# Minibinder side chains against an ATP synthase epsilon chain

This site posed a mixed chemical problem: a binder had to cover the largely nonpolar face of several strands while accommodating charged residues on the neighboring loops and helices. The target was the ATP synthase epsilon chain from an Alphaproteobacteria bacterium, and the binder was a 71-residue, three-helix protein. All structures and binding effects here were computed, not measured.

Target sequence: MRSPRPSGWPRKPPERARDAVAGRRHSSRDRAMSEAFQYELVTPERQVGDGEAVEIVLPGEEGDFGVLAGHAPVMAQLRPGLIEIRTREGEDFSRRVFVKGGFAQVSGERVILLVEECLDPAETSLEDLKKRIHAREIDLDDARDDLERAAAERDLAWMRALAEILERGI

Starting binder: MSILEKLLRNFGYRVLEDFLYKNPDATEEEIEERIEVFMDMMEAPMNGDPEMYQGIYEALEDLARRYLRRR

Predicted complex (target, then binder):
Amino acid sequence: MRSPRPSGWPRKPPERARDAVAGRRHSSRDRAMSEAFQYELVTPERQVGDGEAVEIVLPGEEGDFGVLAGHAPVMAQLRPGLIEIRTREGEDFSRRVFVKGGFAQVSGERVILLVEECLDPAETSLEDLKKRIHAREIDLDDARDDLERAAAERDLAWMRALAEILERGI
Amino acid sequence: MSILEKLLRNFGYRVLEDFLYKNPDATEEEIEERIEVFMDMMEAPMNGDPEMYQGIYEALEDLARRYLRRR
Repeated sequence: MRSPRPSGWPRKPPERARDAVAGRRHSSRDRAMSEAFQYELVTPERQVGDGEAVEIVLPGEEGDFGVLAGHAPVMAQLRPGLIEIRTREGEDFSRRVFVKGGFAQVSGERVILLVEECLDPAETSLEDLKKRIHAREIDLDDARDDLERAAAERDLAWMRALAEILERGI
Repeated sequence: MSILEKLLRNFGYRVLEDFLYKNPDATEEEIEERIEVFMDMMEAPMNGDPEMYQGIYEALEDLARRYLRRR
């Protein structure tokens, strides 16, 4: 069996963007009830991680957006940036992962994050990254075909996003 | 084609193009294995939809074929 998980998400779409459920606020008083949802973070090579979260912030192409339990169904392309995962309400994000881009499928109780590659920003020197950006800019100018051009553009997109994050200190 | 299929296809193109760029000497067998691994990881978001699977698989095979012919 090659399926990493059983098929079939819950079919109940939660109400999105509306504060339609006052009862959700009643549950939040029970701090064990910070509504959790399952997530999976997967690259083409392997499943990088999975678990429960109470909030995930995603780098959507239209801007960062947050996902809470019961979020309306959403499918979004991700730009290079940080995925931030909070596992307990009232606490800071417990995990921050830089991704070079990807795709998110959000449903009411489950989030699947397909990402091209993950990086730890703490292991990246900003000085070295700036040198790499300059080198790739030259490669873009010297690209000989569409494959080389596309590869250089993709690399520049994530390297510039990462450099901006490192400059801010986030 | 659905929005989901379009997004997954675009994701697949990006992944395969990156693999081909980084592995210019990849054999046809290695490229096929890469496509199969990618299709396996996408099974969950496709929720077992065989038409979506087929469409994405064919799109990735077409990209690989064009690349190999050019090489």

Each mutant was built on, and compared with, the best design so far, called the reference. Initially this was the starting binder.

## 1. M41Q, E43R and Y67R

Under M41Q, E43R and Y67R, the predicted interface became weaker. Binder Met41, in helix 2, had lain against target Val42, Thr43, Pro44 and Leu114; the polar glutamine reached only Pro44 and Glu45. In helix 3, Arg67 lost the tyrosine's contact with target Leu147, while neither residue at 43 engaged the target steadily. The binder shifted, plausibly through lost nonpolar packing, though no single edit could be blamed.

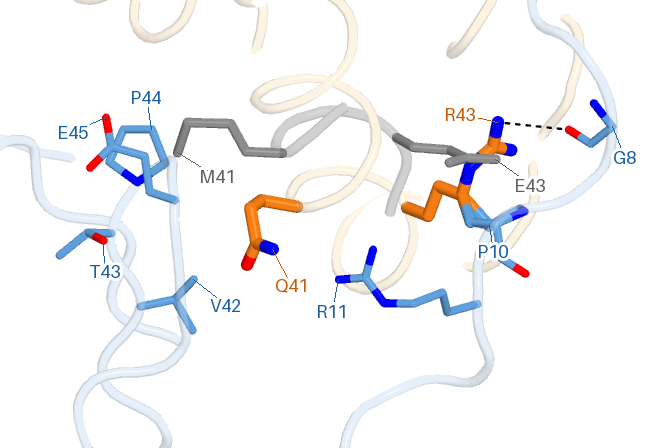
M41Q and E43R near target Val42, Thr43, Pro44 and Glu45, with old side chains gray, new ones orange and target residues blue. Throughout, dashed lines are the polar contacts of just the one model drawn; only those that persist from model to model count as bonds in the text.

## 2. F11E and M42G

In the computational screen, F11E with M42G was predicted to weaken binding greatly. Binder Phe11, in helix 1, had covered target Gly102, Leu114, Val115 and Glu116, whereas Met42 only grazed Leu114. The mutant could not be placed reliably. Burying a carboxylate near Glu116 may have been costly, and glycine may also have loosened helix 2.

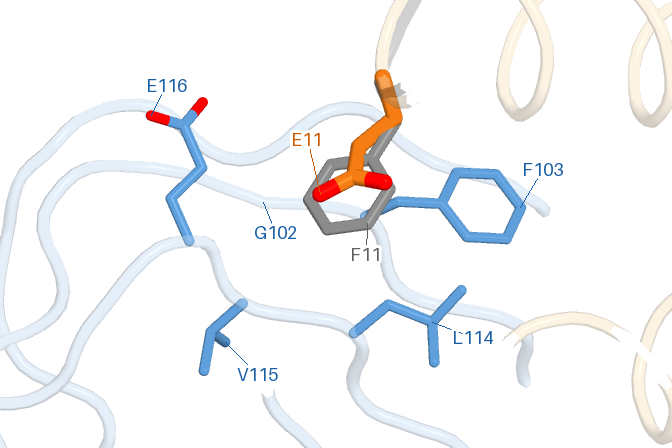
F11E, overlaid on the earlier pose, beside target Gly102, Leu114, Val115 and Glu116.

## 3. L4M, L7M and M42F

L4M, L7M and M42F rendered the modelled binder much stickier toward the target. Both helix 1 methionines kept the leucines' contacts with target Met75 and Phe103, with Met4 adding Gln105 and Met7 adding Ala76. Binder Phe42 rested on target Leu114, which methionine had only brushed. Longer, flexible chains and a broad ring probably covered the strands more fully, but their contributions were not separated. All three edits entered the reference.

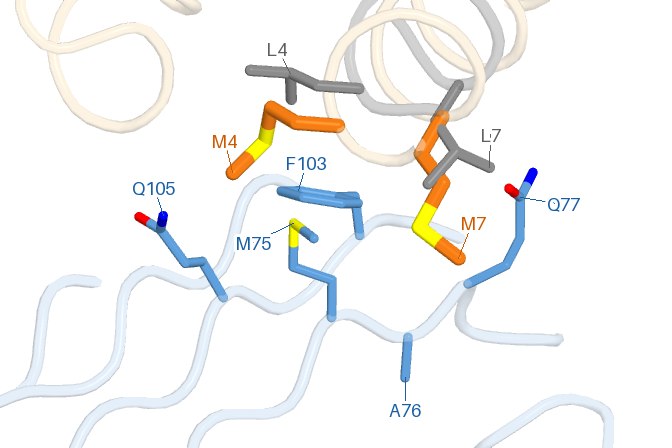
L4M and L7M beside target Met75, Ala76, Phe103 and Gln105.

## 4. E43Y

Predicted binding after E43Y was far worse than that of the reference. Binder Glu43 had no persistent partner, while the tyrosine leaned on Arg11 near the target's N terminus. The binder moved, and its Tyr21 left target Leu147. The new contact may have favored a poorer placement, but the contacts did not explain so large a loss.

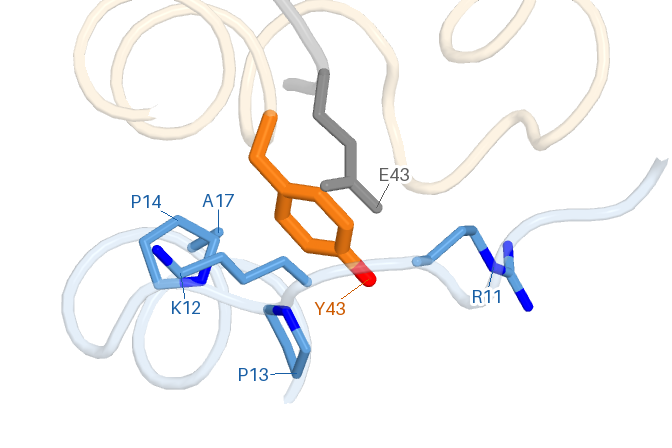
E43Y beside target Arg11, Lys12, Pro13 and Pro14.

## 5. K22E, R34S and F38L

K22E, R34S and F38L together diminished predicted binding. In binder helix 2, Ser34 could not replace arginine's salt bridge to target Glu45, and Leu38 scarcely reached target Pro44, where phenylalanine had rested. Glu22 lost the lysine's marginal contact with target Glu117. The pose shifted and new polar contacts formed along helix 1, apparently too little to offset the looser hold on the Pro44 loop.

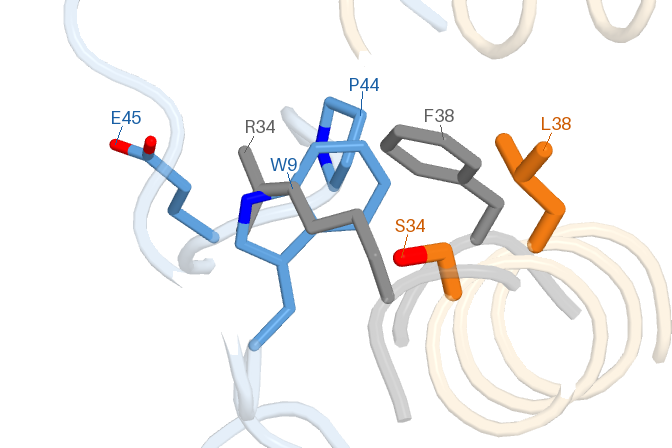
R34S and F38L beside target Pro44 and Glu45.

## 6. P45V

P45V was predicted to be beneficial for binding relative to the reference. Binder Pro45, in helix 2, had touched only target Ile112; valine reached Phe103, Gln105 and Leu114 as well. Its compact, branched side chain seemed to fit among these strand residues, even though binder Met4 lost target Gln105 and Phe42 lost Leu114. The edit was carried forward.

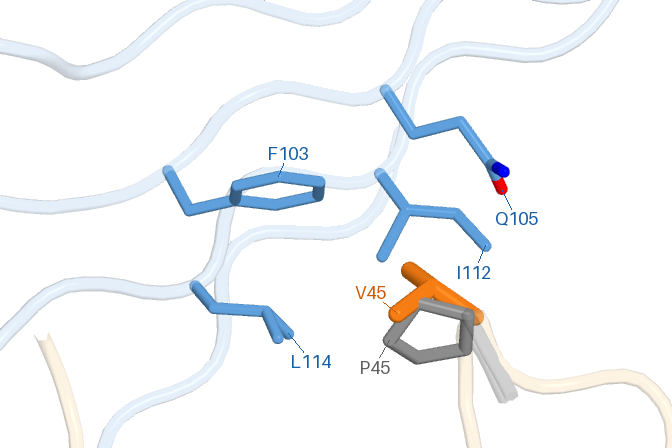
P45V among target Phe103, Gln105, Ile112 and Leu114.

## 7. D18Y

Under D18Y, the modelled interface became neither stronger nor weaker. Binder Asp18 had sat near the like charge of target Asp155. Tyrosine hydrogen-bonded to that residue and lay against Ala151 and Arg154 on the same helix. However, the pose moved and binder Glu17 lost its salt bridge to target Arg154, so gains and losses may have cancelled. The reference kept Asp18.

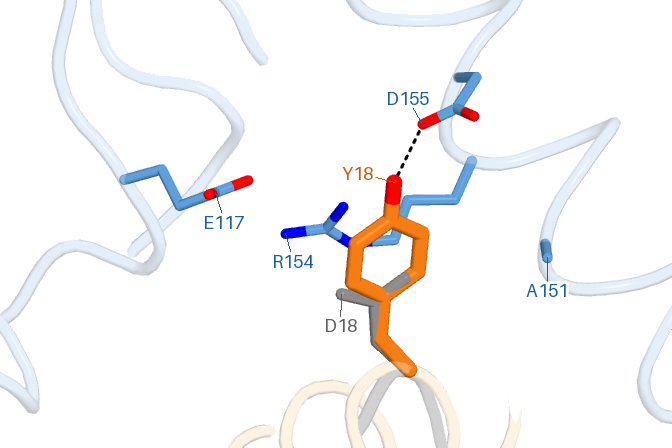
D18Y near target Ala151, Arg154 and Asp155, with the old binder overlaid on the new pose.

## 8. V45L

V45L was predicted to weaken binding. Leucine met the same target residues as valine (Phe103, Gln105, Ile112 and Leu114), but binder Leu8 lost target Phe103 while Phe42 regained Leu114. The larger side chain may have disturbed neighboring packing in a space valine already filled.

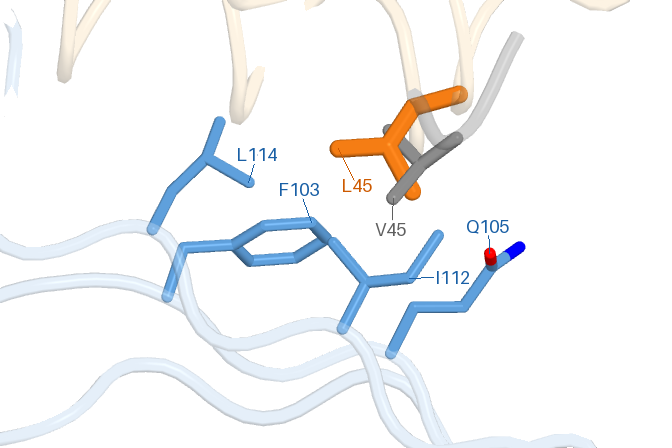
V45L among target Phe103, Gln105, Ile112 and Leu114.

## 9. F11Y, E17R and E32D

F11Y, E17R and E32D made the binder far less sticky in the prediction. Binder Tyr11 kept target Gly102, Phe103 and Glu116 but lost Leu114 and Val115, perhaps because its hydroxyl suited that nonpolar surface poorly. Arg17 touched target Leu147, but the charge reversal removed the salt bridge to Arg154. Position 32 had no stable target contact either way. Either helix 1 edit could have caused the decline.

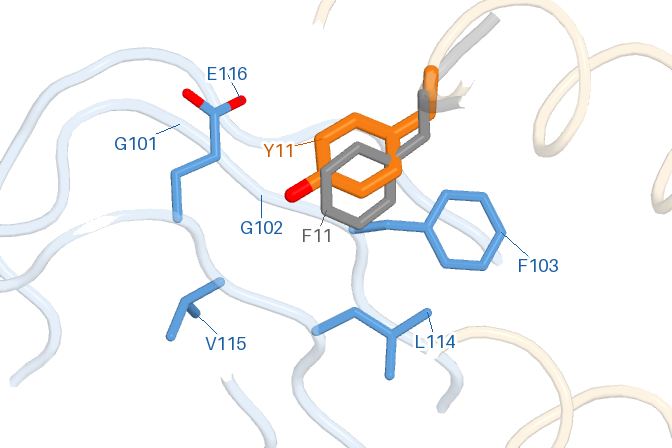
F11Y beside target Gly102, Phe103, Leu114, Val115 and Glu116.

## 10. F11K

With F11K, predicted binding fell far below that of the reference. The binder's ring had spanned target Gly102, Phe103, Leu114, Val115 and Glu116; with lysine, no dependable pose emerged. Despite the nearby acidic Glu116, this spot appeared to need a nonpolar group, consistent with the earlier glutamate mutant.

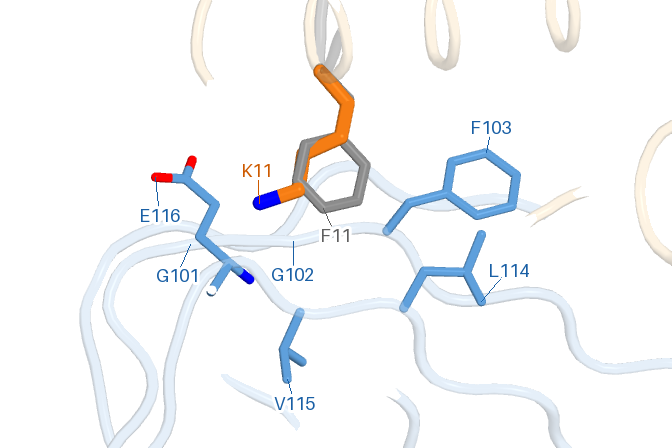
F11K, overlaid on the earlier pose, beside target Gly102, Phe103, Leu114 and Glu116.

## 11. F11L and E32S

F11L with E32S enhanced computed binding. Binder Leu11 touched only target Gly102 and Leu114, a smaller footprint than phenylalanine's, and binder Asn10 gained a hydrogen bond to target Gln77. Ser32, like the glutamate before it, had no lasting target contact. A smaller nonpolar side chain may have let helix 1 settle better, although F11L was not tested alone. Both edits joined the reference.

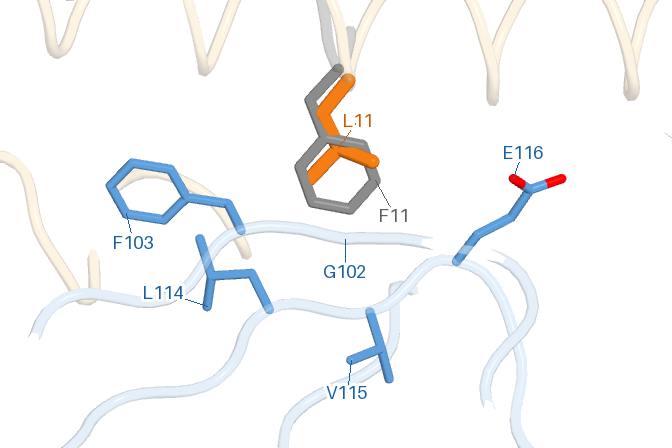
F11L beside target Gly102 and Leu114.

## 12. L11F, R34K and F38R

L11F, R34K and F38R were predicted to be strongly detrimental. The restored Phe11 added contact with target Glu116, but the binder's hydrogen bonds from Asn10 to Gln77 and from Arg14 to the Lys100 backbone disappeared. The shorter Lys34 did not keep the salt bridge to target Glu45, and Arg38 put a charged side chain against target Pro44. Phe11 had served in earlier references, so the helix 2 edits probably contributed.

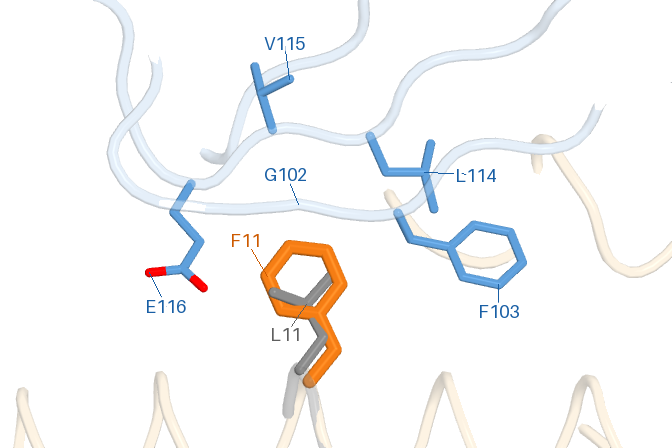
L11F beside target Gly102, Leu114 and Glu116.

## 13. R14N and V15M

Under R14N and V15M, the predicted interface stayed about as strong. Binder Asn14 kept contact with target Arg154 but gave up arginine's salt bridge to Glu116 and hydrogen bond to the Lys100 backbone. Met15 extended from target Glu116 to Pro44, while binder Asn10 lost its bond to Gln77. These exchanges brought no evident net benefit, and the reference stood.

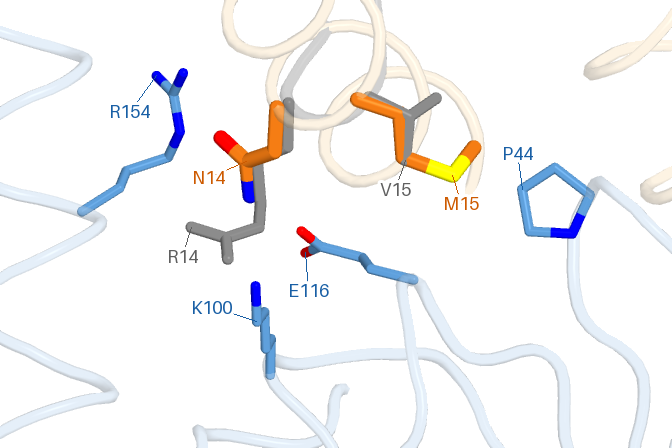
R14N and V15M near target Pro44, Lys100, Glu116 and Arg154.

## 14. R14N

R14N alone was predicted to leave binding essentially unchanged. The binder's asparagine hydrogen-bonded to target Glu116 and lay against Arg154, again without arginine's salt bridge or backbone bond. A neutral polar group thus seemed sufficient here, and by comparison V15M had apparently added little. Arg14 stayed in the reference.

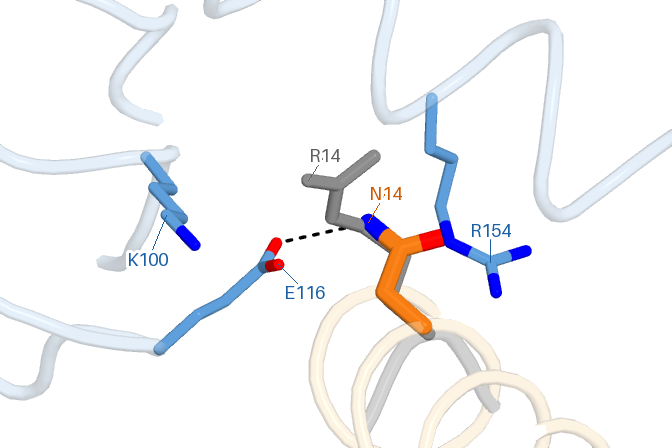
R14N among target Lys100, Glu116 and Arg154.

## 15. N10L and V37S

N10L and V37S left the modelled binder much less sticky. Binder Leu10 traded the hydrogen bond to target Gln77 for contact with Phe103, and the small, polar Ser37 almost lost target Pro44. As the pose shifted, binder Met7, Leu8 and Leu11 lost target Ala76, Phe103 and Gly102, respectively. The added hydrophobic residue may have displaced helix 1, or the serine may have loosened helix 2.

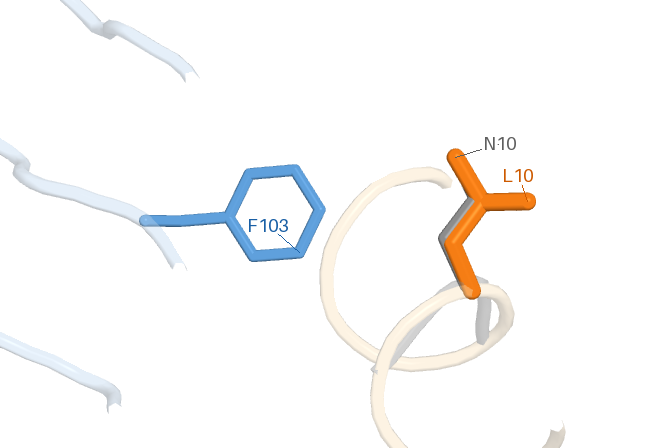
N10L beside target Phe103, with the old binder overlaid on the new pose.

## 16. M4S, R14L and F38T

Binding after M4S, R14L and F38T was predicted to be far worse than that of the reference. Binder Met4 had covered target Met75 and Phe103, Arg14 had bonded to Lys100 and Glu116, and Phe38 had rested on Pro44. No reliable pose was found, plausibly because two nonpolar anchors shrank while leucine could make none of arginine's polar bonds.

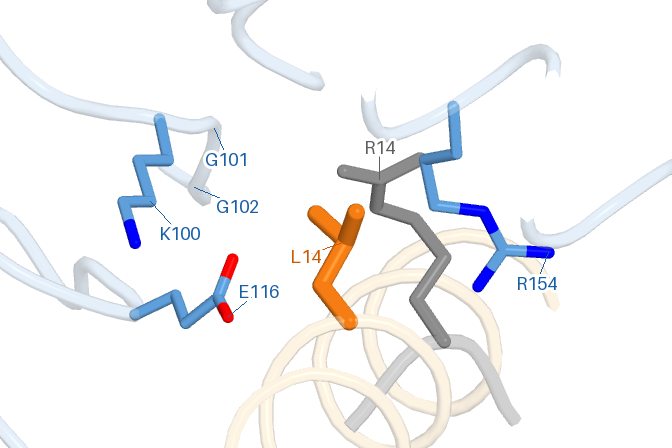
R14L, modelled near target Lys100, Glu116 and Arg154.

## The resulting design and what the site favors

The best design was mutant 11, carrying L4M, L7M, F11L, E32S, M42F and P45V. It was predicted to bind far better than the starting binder, with a confidently modelled interface.

Final binder: MSIMEKMLRNLGYRVLEDFLYKNPDATEEEISERIEVFMDMFEAVMNGDPEMYQGIYEALEDLARRYLRRR

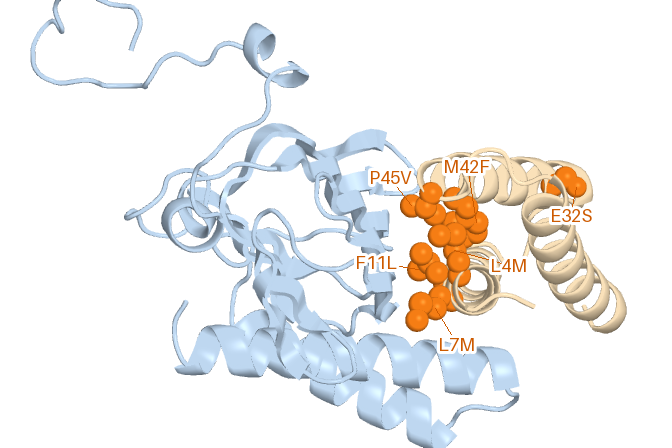
The whole final complex, with the target pale blue, the binder pale orange and side chains differing from the start as orange spheres.

The predictions favored well-fitted nonpolar side chains over the target's strands: binder Met4, Met7 and Leu8 around Met75 and Phe103, Leu11 on Gly102 and Leu114, and Val45 among Phe103, Ile112 and Leu114. Size mattered, since valine at 45 outperformed both proline and leucine. Binder Val37, Phe38 and Met41 covered target Pro44, while Tyr21 and Tyr67 met Leu147.

Around this core, the favored design paired binder Asn10 with target Gln77, Glu17 with Arg154, and Arg34 with Glu45. Position 14 accepted arginine or asparagine beside target Glu116, and position 18 accepted aspartate or tyrosine. The predictions argued against charge at 11, leucine at 45 and tyrosine at 43. Less certainly, because those edits came in groups, they also disfavored smaller or polar residues over Pro44 and breaking the salt bridges at the rim.